Researcher: Our target is a histidine phosphatase family protein from Weeksellaceae, and the sequence here may be one domain of it. The binder is a nanobody. Both chains are numbered sequentially as shown, not by an antibody scheme.
Target sequence: MKNLFLMRHAKSKWNENVSDQFRSITEIGEFKTKKIANYIHQNFELKFDKIFSSKAVRAKETSLLVKPILFPNQTIHIEDDLYTFSHYLLDKWIRNLDNELQNVLIFGHNPAFTDITNQLGNDMIYNLSTSGFVWIQFDSDDWKSIQKGKTIKIILPKEIK
Starting binder, our first parent sequence: EVKLVESGGGLVQPGGSLRLSCAASGSLSSFISVGWYRQTPGKQRDLVADILDDGRTNYGDSVKGRFTISRDNTKNTVYLQMNSLKPEDTAVYYCYGIDSDENEYWGQGTQVTVSS

Here is the predicted structure of the unmutated complex.
């Protein structure tokens, strides 16, 4: 049984003086991220074997906000290949995960995250908003051979008061 | 509103070459990623190539080594040089871009047919 958890990075600042990789998150993005993380902590007992993040500053910052709430004693692994907007490239990365890993959390980007949710899960969404969280479960022993899985939960900031 | 317009498709023999162009109606520099997908009837769109605002490029496995993506920000144009074309490269090729808010933009598509 494999579990894939996705969190799209928090809402980011518009700044024309830095390249995209270095754009940081907003105060409203911080608030919404902590709200989502606290909700997950209160409602689910999730355990992750490994946590990965895109190298983009906004994804790293989001992961660092979530860490003390959901995985305080675990390392965030920075992956250059998770800085992608293509679900094709993201799908390849997921299928190359170590099979010893059962429960994997990744922080990354749209449209790759929206599209991978629709490709690999059984609940269709129009858009995974910033700080949005997805849990997809696969009946497989092997990441490389995963088929369409079951979308266990999708949590969006606007759904939480 | 930004529009992406493809050109350069057509009929070519196996082993031949084509160069696709994608012109952006707005500034190409507003895109963090631009590139190409292709689609055959009844199948999903597959990544062909993309190029990021920092110059990093990515290619689909089936085209790596044969296709080259480039961008010219002064002309607001992205190019796909396709060499050593094969019948399995026959598809509609779509220009594709991602802005800083991670919104998608798609062109109308241009047909590439590789056939003797």
What does the site look like?

Modeller: It is mixed. The target offers positive charge at Arg8, Arg58, Lys55 and Lys92, negative charge at Asp20, Asp81 and Asp115, and a greasy, aromatic stretch at Tyr83, Phe85, Tyr88 and Leu89, with Pro111 nearby. The binder's CDR3 glutamate, Glu102, sits among target Arg8, Arg58, His9 and His109, while its Ile32 and Ile98 lie against Phe85. Everything here, structures and outcomes alike, is computed from a model's view of the interface, not measured.

Researcher: For the first trial, should the variant with Asp53 to Trp, Arg56 to Phe and Glu102 to Val bind the target worse than the parent sequence?

Modeller: Yes, worse is the prediction, so the parent stays. In the parent, CDR2 Asp53 only grazes target Ser19 and Asp20, and Arg56 hydrogen-bonds to the backbone of Asp80 and Tyr83, though close to the like-charged Lys55. Glu102 does far more, with salt bridges to Arg8 and Arg58 and hydrogen bonds to His9 and His109. The variant's pose is too uncertain to read new contacts from. Valine cannot form those salt bridges, which probably hurts, but three mutations share the result.

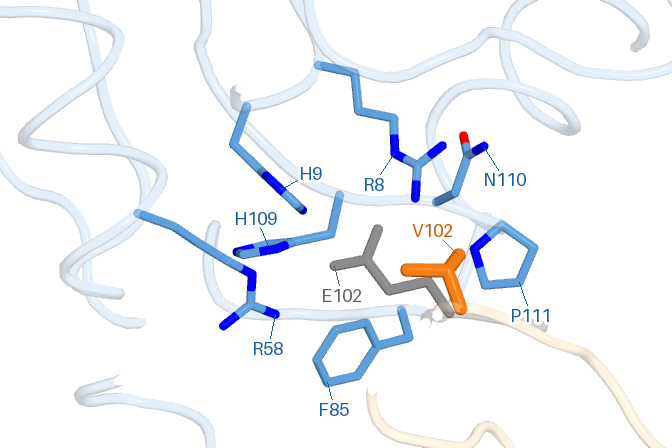
Glu102 to Val in the binder, with the old side chain gray, the new one orange and target residues, including Arg8, Arg58 and His109, blue. The close-ups each come from a single predicted structure, whose polar contacts are dashed; some don't hold up in repeat predictions, and the text doesn't count them.

Researcher: Is Ile98 to Val harmful or helpful?

Modeller: Harmful, by the prediction, and it is not kept. Ile98, in CDR3, packs against target Phe85 and Pro111. Valine is also greasy but smaller, so it may fill that spot less well. The model gives no dependable pose to confirm this.

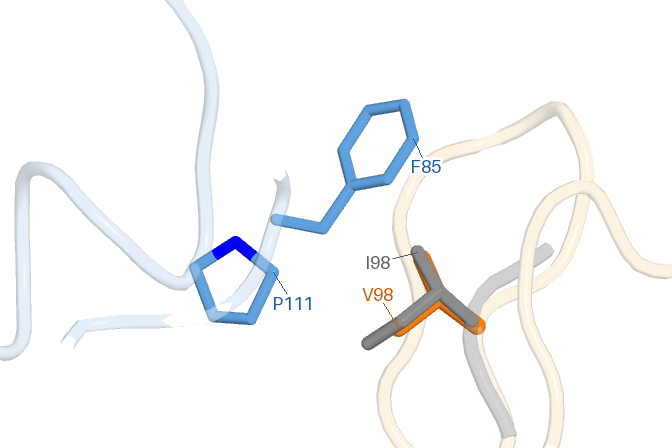
Ile98 to Val in the binder, near target Phe85 and Pro111.

Researcher: What happens to binding if we go with Ile32 to Met?

Modeller: It is predicted to get weaker, so the isoleucine remains. Ile32, in CDR1, rests on target Asp20 and Phe85. Methionine is greasy too, but longer and more flexible, and perhaps settles less readily there. Its contacts cannot be read with confidence.

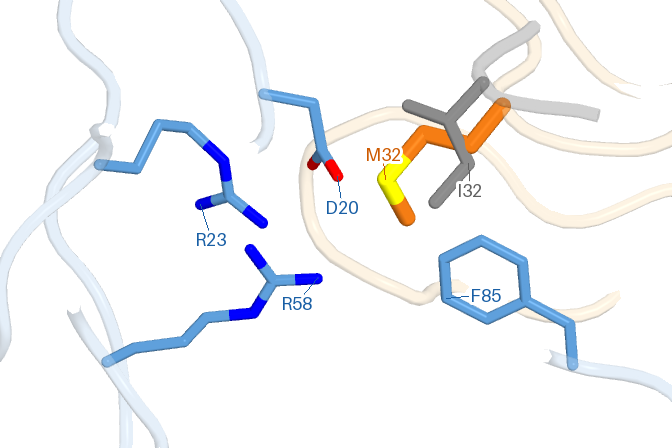
Ile32 to Met in the binder, with target Asp20, Arg23, Arg58 and Phe85.

Researcher: Assume Glu102 to Tyr is introduced alone. Is binding predicted to drop?

Modeller: Yes, it is predicted to drop, and the parent sequence is unchanged. The glutamate's negative charge pairs with target Arg8 and Arg58, and its side chain also touches His9, Phe85, His109 and Asn110. Tyrosine brings an aromatic ring but no negative charge, a likely reason for the loss. The new pose is unreliable.

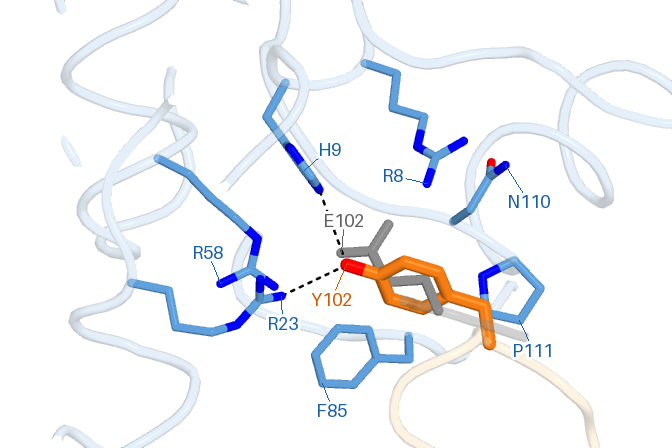
Glu102 to Tyr in the binder, among target Arg8, His9, Arg58 and Phe85.

Researcher: Were the binder to carry Glu102 to Asp, which keeps the charge, how would it fare?

Modeller: Likely worse than the parent sequence, so Glu102 stays. Aspartate has the same charge on a shorter side chain. It may not reach the arginines and histidines as glutamate does, though no trustworthy pose shows what it touches instead.

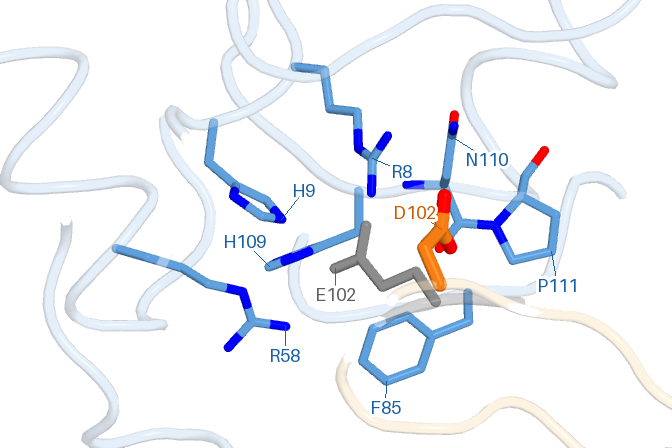
Glu102 to Asp in the binder, with target Arg8, Arg58, His9 and His109.

Researcher: Does Asp53 to Ser bring about stronger binding?

Modeller: Yes, stronger binding is predicted, and Ser53 is carried forward. The aspartate had only slight contact with target Ser19 and Asp20; the serine hydrogen-bonds to Tyr83. Nearby, binder Ser33 now packs on Phe85 and Asp54 forms a salt bridge with Lys55. Removing a negative charge near the target's Asp20 plausibly helps.

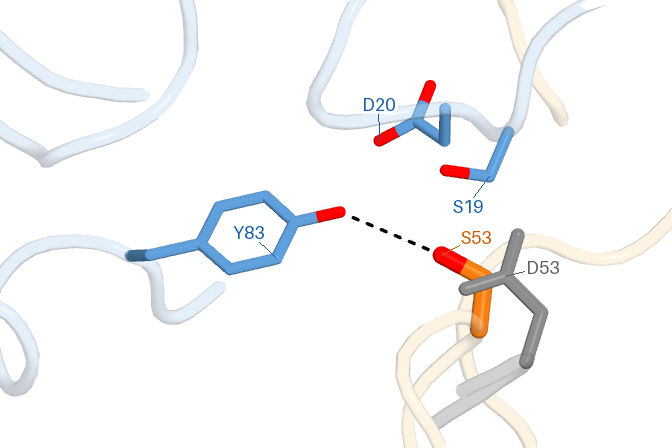
Asp53 to Ser in the binder, with target Ser19, Asp20 and Tyr83.

Researcher: We are deciding which designs to keep. On this new parent, should Ile32 to Val, Asp54 to Ile and Glu102 to Arg together bind worse?

Modeller: Yes, far worse in the prediction, and none is kept. The set replaces Ile32's packing on Asp20 and Phe85, Asp54's salt bridge with Lys55, and Glu102's whole network. Arginine at 102 would set positive charge against target Arg8 and Arg58, a probable contributor. The trial cannot divide the blame, and the variant's pose is unclear.

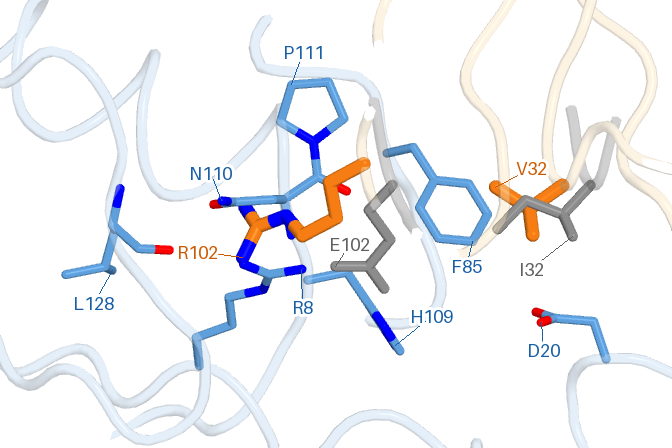
Glu102 to Arg and Ile32 to Val in the binder, with target Arg8, Asp20, Phe85 and His109.

Researcher: Are Arg56 to Lys, Asp99 to Leu and Glu104 to Arg, taken together, harmful or helpful?

Modeller: Helpful, and by a large margin in the prediction; all three are carried forward. In this parent Arg56 also has a salt bridge with target Asp81. Lysine keeps that, while the hydrogen bonds to the backbone of Asp80 and Tyr83 go. Position 99 has no steady target contact before or after. At the end of CDR3, Glu104 packs on Pro111 but sits close to the like-charged Asp115; Arg104 keeps the packing and gains a salt bridge with Asp115. That charge reversal is the clearest candidate for the gain, though no variant isolates it.

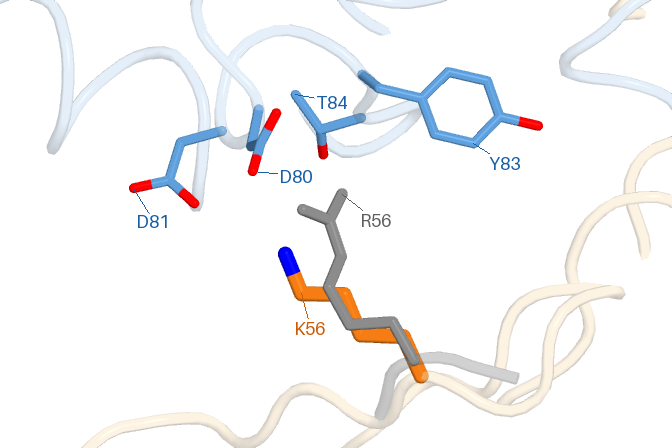
Arg56 to Lys in the binder, with target Asp80, Asp81, Tyr83 and Thr84.

Researcher: What happens to binding if we go with Ile32 to Phe, Leu52 to Met and Asn58 to Phe?

Modeller: It becomes far weaker, according to the prediction, so the parent stands. Ile32 packs on target Asp20 and Phe85, CDR2 Leu52 on Tyr83 and Phe85, and CDR2 Asn58 on Leu89. All three replacements are greasy, so lost greasiness is not the explanation at 32 or 52; a changed size or shape may be. With no clear pose, the three cannot be separated.

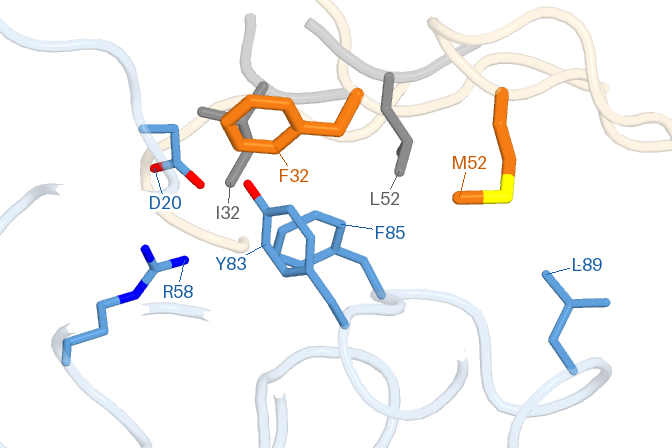
Ile32 to Phe and Leu52 to Met in the binder, with target Asp20, Tyr83, Phe85 and Leu89.

Researcher: Assume Ser100 to Asn is introduced. Is binding predicted to drop?

Modeller: Yes, and steeply, so Ser100 remains. In CDR3, the serine's backbone hydrogen-bonds to target Arg23. Asparagine loses that bond and packs on Trp14. Binder Tyr37 and Arg45 each gain a contact with Tyr88, but Glu102 loses its contacts with His9 and its salt bridge with Arg58, and Asp101 ends up near the like-charged Asp20. The larger side chain may be disturbing the loop that positions Glu102.

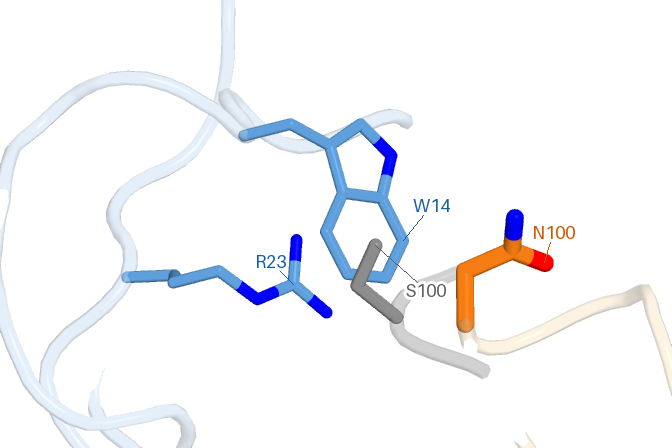
Ser100 to Asn in the binder, with target Trp14 and Arg23.

Researcher: Were the binder to carry Ile98 to Leu, Ser100 to Gly and Arg104 to Lys, how would it fare?

Modeller: Likely far worse than the parent sequence, so none is adopted. Leu98 still packs on target Phe85 and Pro111, and Lys104 still packs on Pro111 and pairs with Asp115. Gly100, however, loses the backbone hydrogen bond to Arg23 and has only slight contact with Trp14. Glu102 again loses His9 and Arg58. Asp101 gains salt bridges with Arg23 and Arg58 but lies near Asp20. Position 100 is the likeliest weak point, though the trial does not prove it.

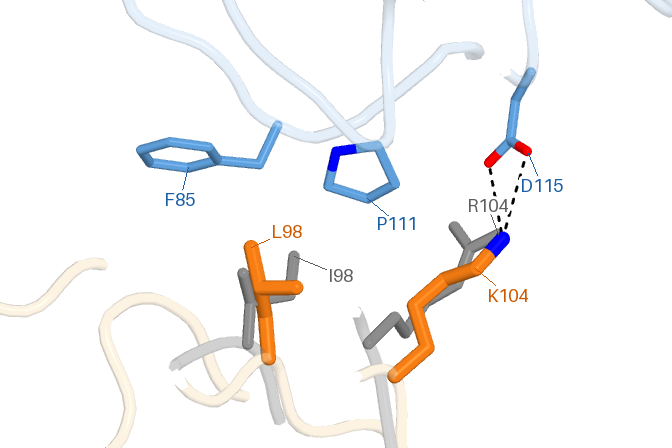
Ile98 to Leu and Arg104 to Lys in the binder, with target Phe85, Pro111 and Asp115.

Researcher: Do Ile32 to Tyr, Ser53 to Ala and Arg104 to Thr bring about stronger binding?

Modeller: No, binding is predicted to weaken greatly, and the parent is kept. Ile32 packs on Asp20 and Phe85, Ser53 now makes only slight contact with Asp20, and Arg104 holds its salt bridge with Asp115. Threonine has no charge to offer Asp115, a plausible part of the loss. The pose is too doubtful to say more.

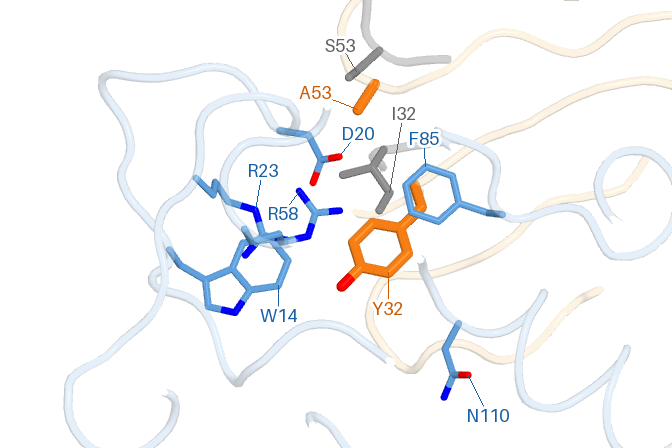
Ile32 to Tyr and Ser53 to Ala in the binder, with target Asp20, Arg58, Phe85 and Asn110.

Researcher: Glu102 to Tyr was tried on an earlier parent. Should it bind worse than the current one too?

Modeller: Yes, far worse by the prediction, and the glutamate stays. Glu102 has the same partners as before, chiefly target Arg8, Arg58, His9 and His109. Tyrosine still lacks the negative charge they appear to favor, and its pose is again unresolved.

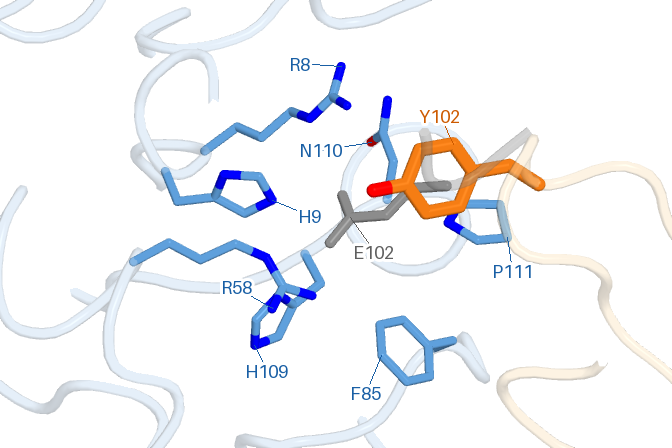
Glu102 to Tyr in the binder on the later parent, with target Arg8, His9, Arg58 and His109.

Researcher: Are Ser33 to Trp, Asn58 to Trp and Ser100 to Asp harmful or helpful?

Modeller: Harmful, and heavily so in the prediction; all three are dropped. CDR1 Ser33 lightly touches Phe85, Asn58 packs on Leu89, and Ser100 has its backbone bond to Arg23. Two bulky tryptophans may crowd places that hold small or medium side chains. Without a settled pose, no single mutation can be blamed.

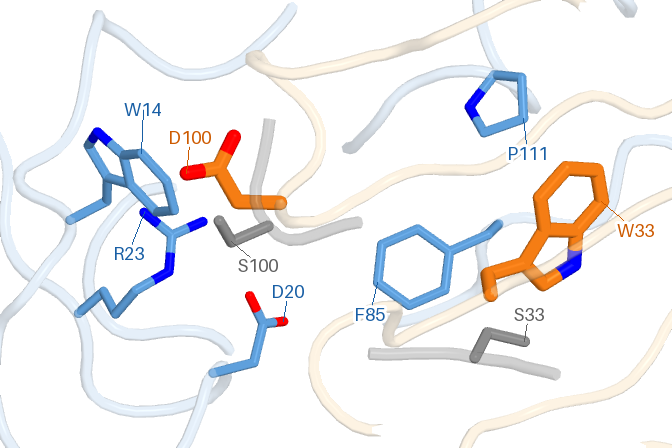
Ser100 to Asp and Ser33 to Trp in the binder, with target Trp14, Asp20, Arg23 and Phe85.

Researcher: What happens to binding with Ser100 to Gly, Glu102 to Lys and Arg104 to Ser?

Modeller: It is predicted to become far weaker, so the parent is unchanged. This set touches Ser100's bond to Arg23, Glu102's network and Arg104's salt bridge with Asp115. Lysine at 102 would face target arginines with like charge, and serine at 104 has no charge for Asp115. Both probably cost something, in unknown shares.

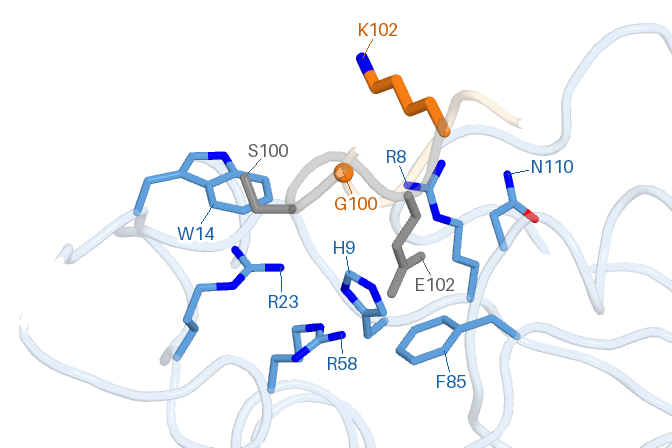
Glu102 to Lys and Ser100 to Gly in the binder, with target Arg8, Trp14, Arg23 and Arg58.

Researcher: Assume Ser33 to Asp, Lys56 to Ser and Glu102 to Phe are introduced. Is binding predicted to drop?

Modeller: Yes, by a large amount, and none is kept. Ser33 has its light touch on Phe85, Lys56 its salt bridge with Asp81, and Glu102 its charged network. Serine and phenylalanine cannot replace those salt bridges, a likely reason for the drop, though the new pose is uncertain and the effects are combined.

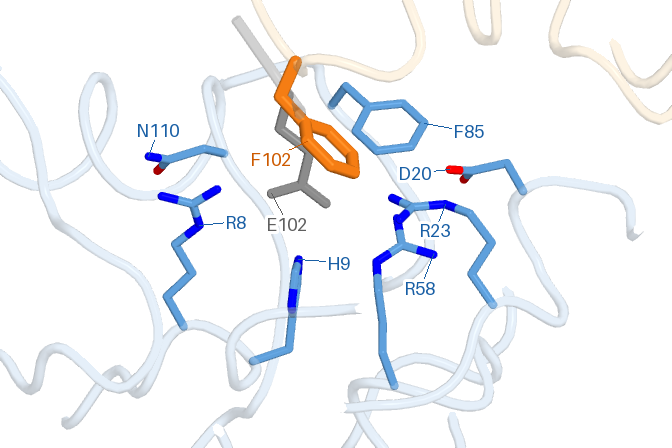
Glu102 to Phe in the binder, with target Arg8, His9, Arg58 and Phe85.

Researcher: Which design is the overall best?

Modeller: The parent left standing, which carries Asp53 to Ser, Arg56 to Lys, Asp99 to Leu and Glu104 to Arg. It is predicted to bind far better than the starting binder, with a confident modelled interface.
Final binder: EVKLVESGGGLVQPGGSLRLSCAASGSLSSFISVGWYRQTPGKQRDLVADILSDGKTNYGDSVKGRFTISRDNTKNTVYLQMNSLKPEDTAVYYCYGILSDENRYWGQGTQVTVSS

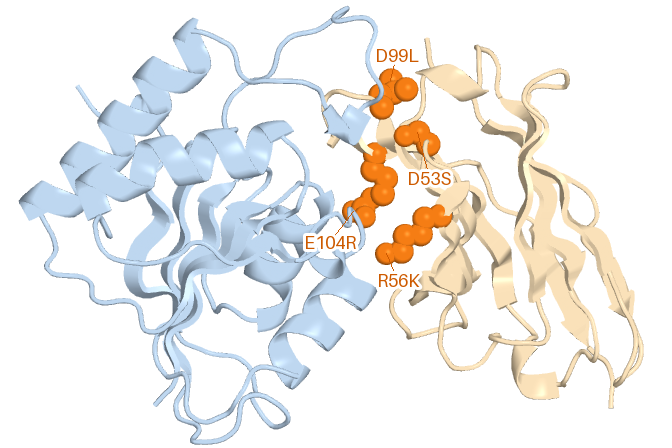
The whole final complex, with the target pale blue, the binder pale orange and the side chains that differ from the start as orange spheres.

Researcher: So what does this target want from a binder?

Modeller: The predictions favor glutamate at 102 above all. Tyrosine and aspartate each lose on their own, and every set that replaces it loses too, so both negative charge and length seem to matter beside Arg8 and Arg58.

They favor isoleucine at 32 and 98, against Phe85. Methionine at 32 and valine at 98 lose alone; the other replacements were tested only in sets. Ser100 is best left alone: asparagine loses by itself, and glycine and aspartate appear only in losing sets.

Positive charge suits 104, facing Asp115, and 56, facing Asp81, but neither is tested alone. Serine at 53 beats aspartate in a direct comparison, although its contacts shift in later models. Leu52 and Asn58 also pack on the target, and the sets that change them lose.

What to avoid is positive or greasy side chains at 102, negative charge beside Asp115, and bulk at 58 or 100, with the doubt that remains wherever mutations came together.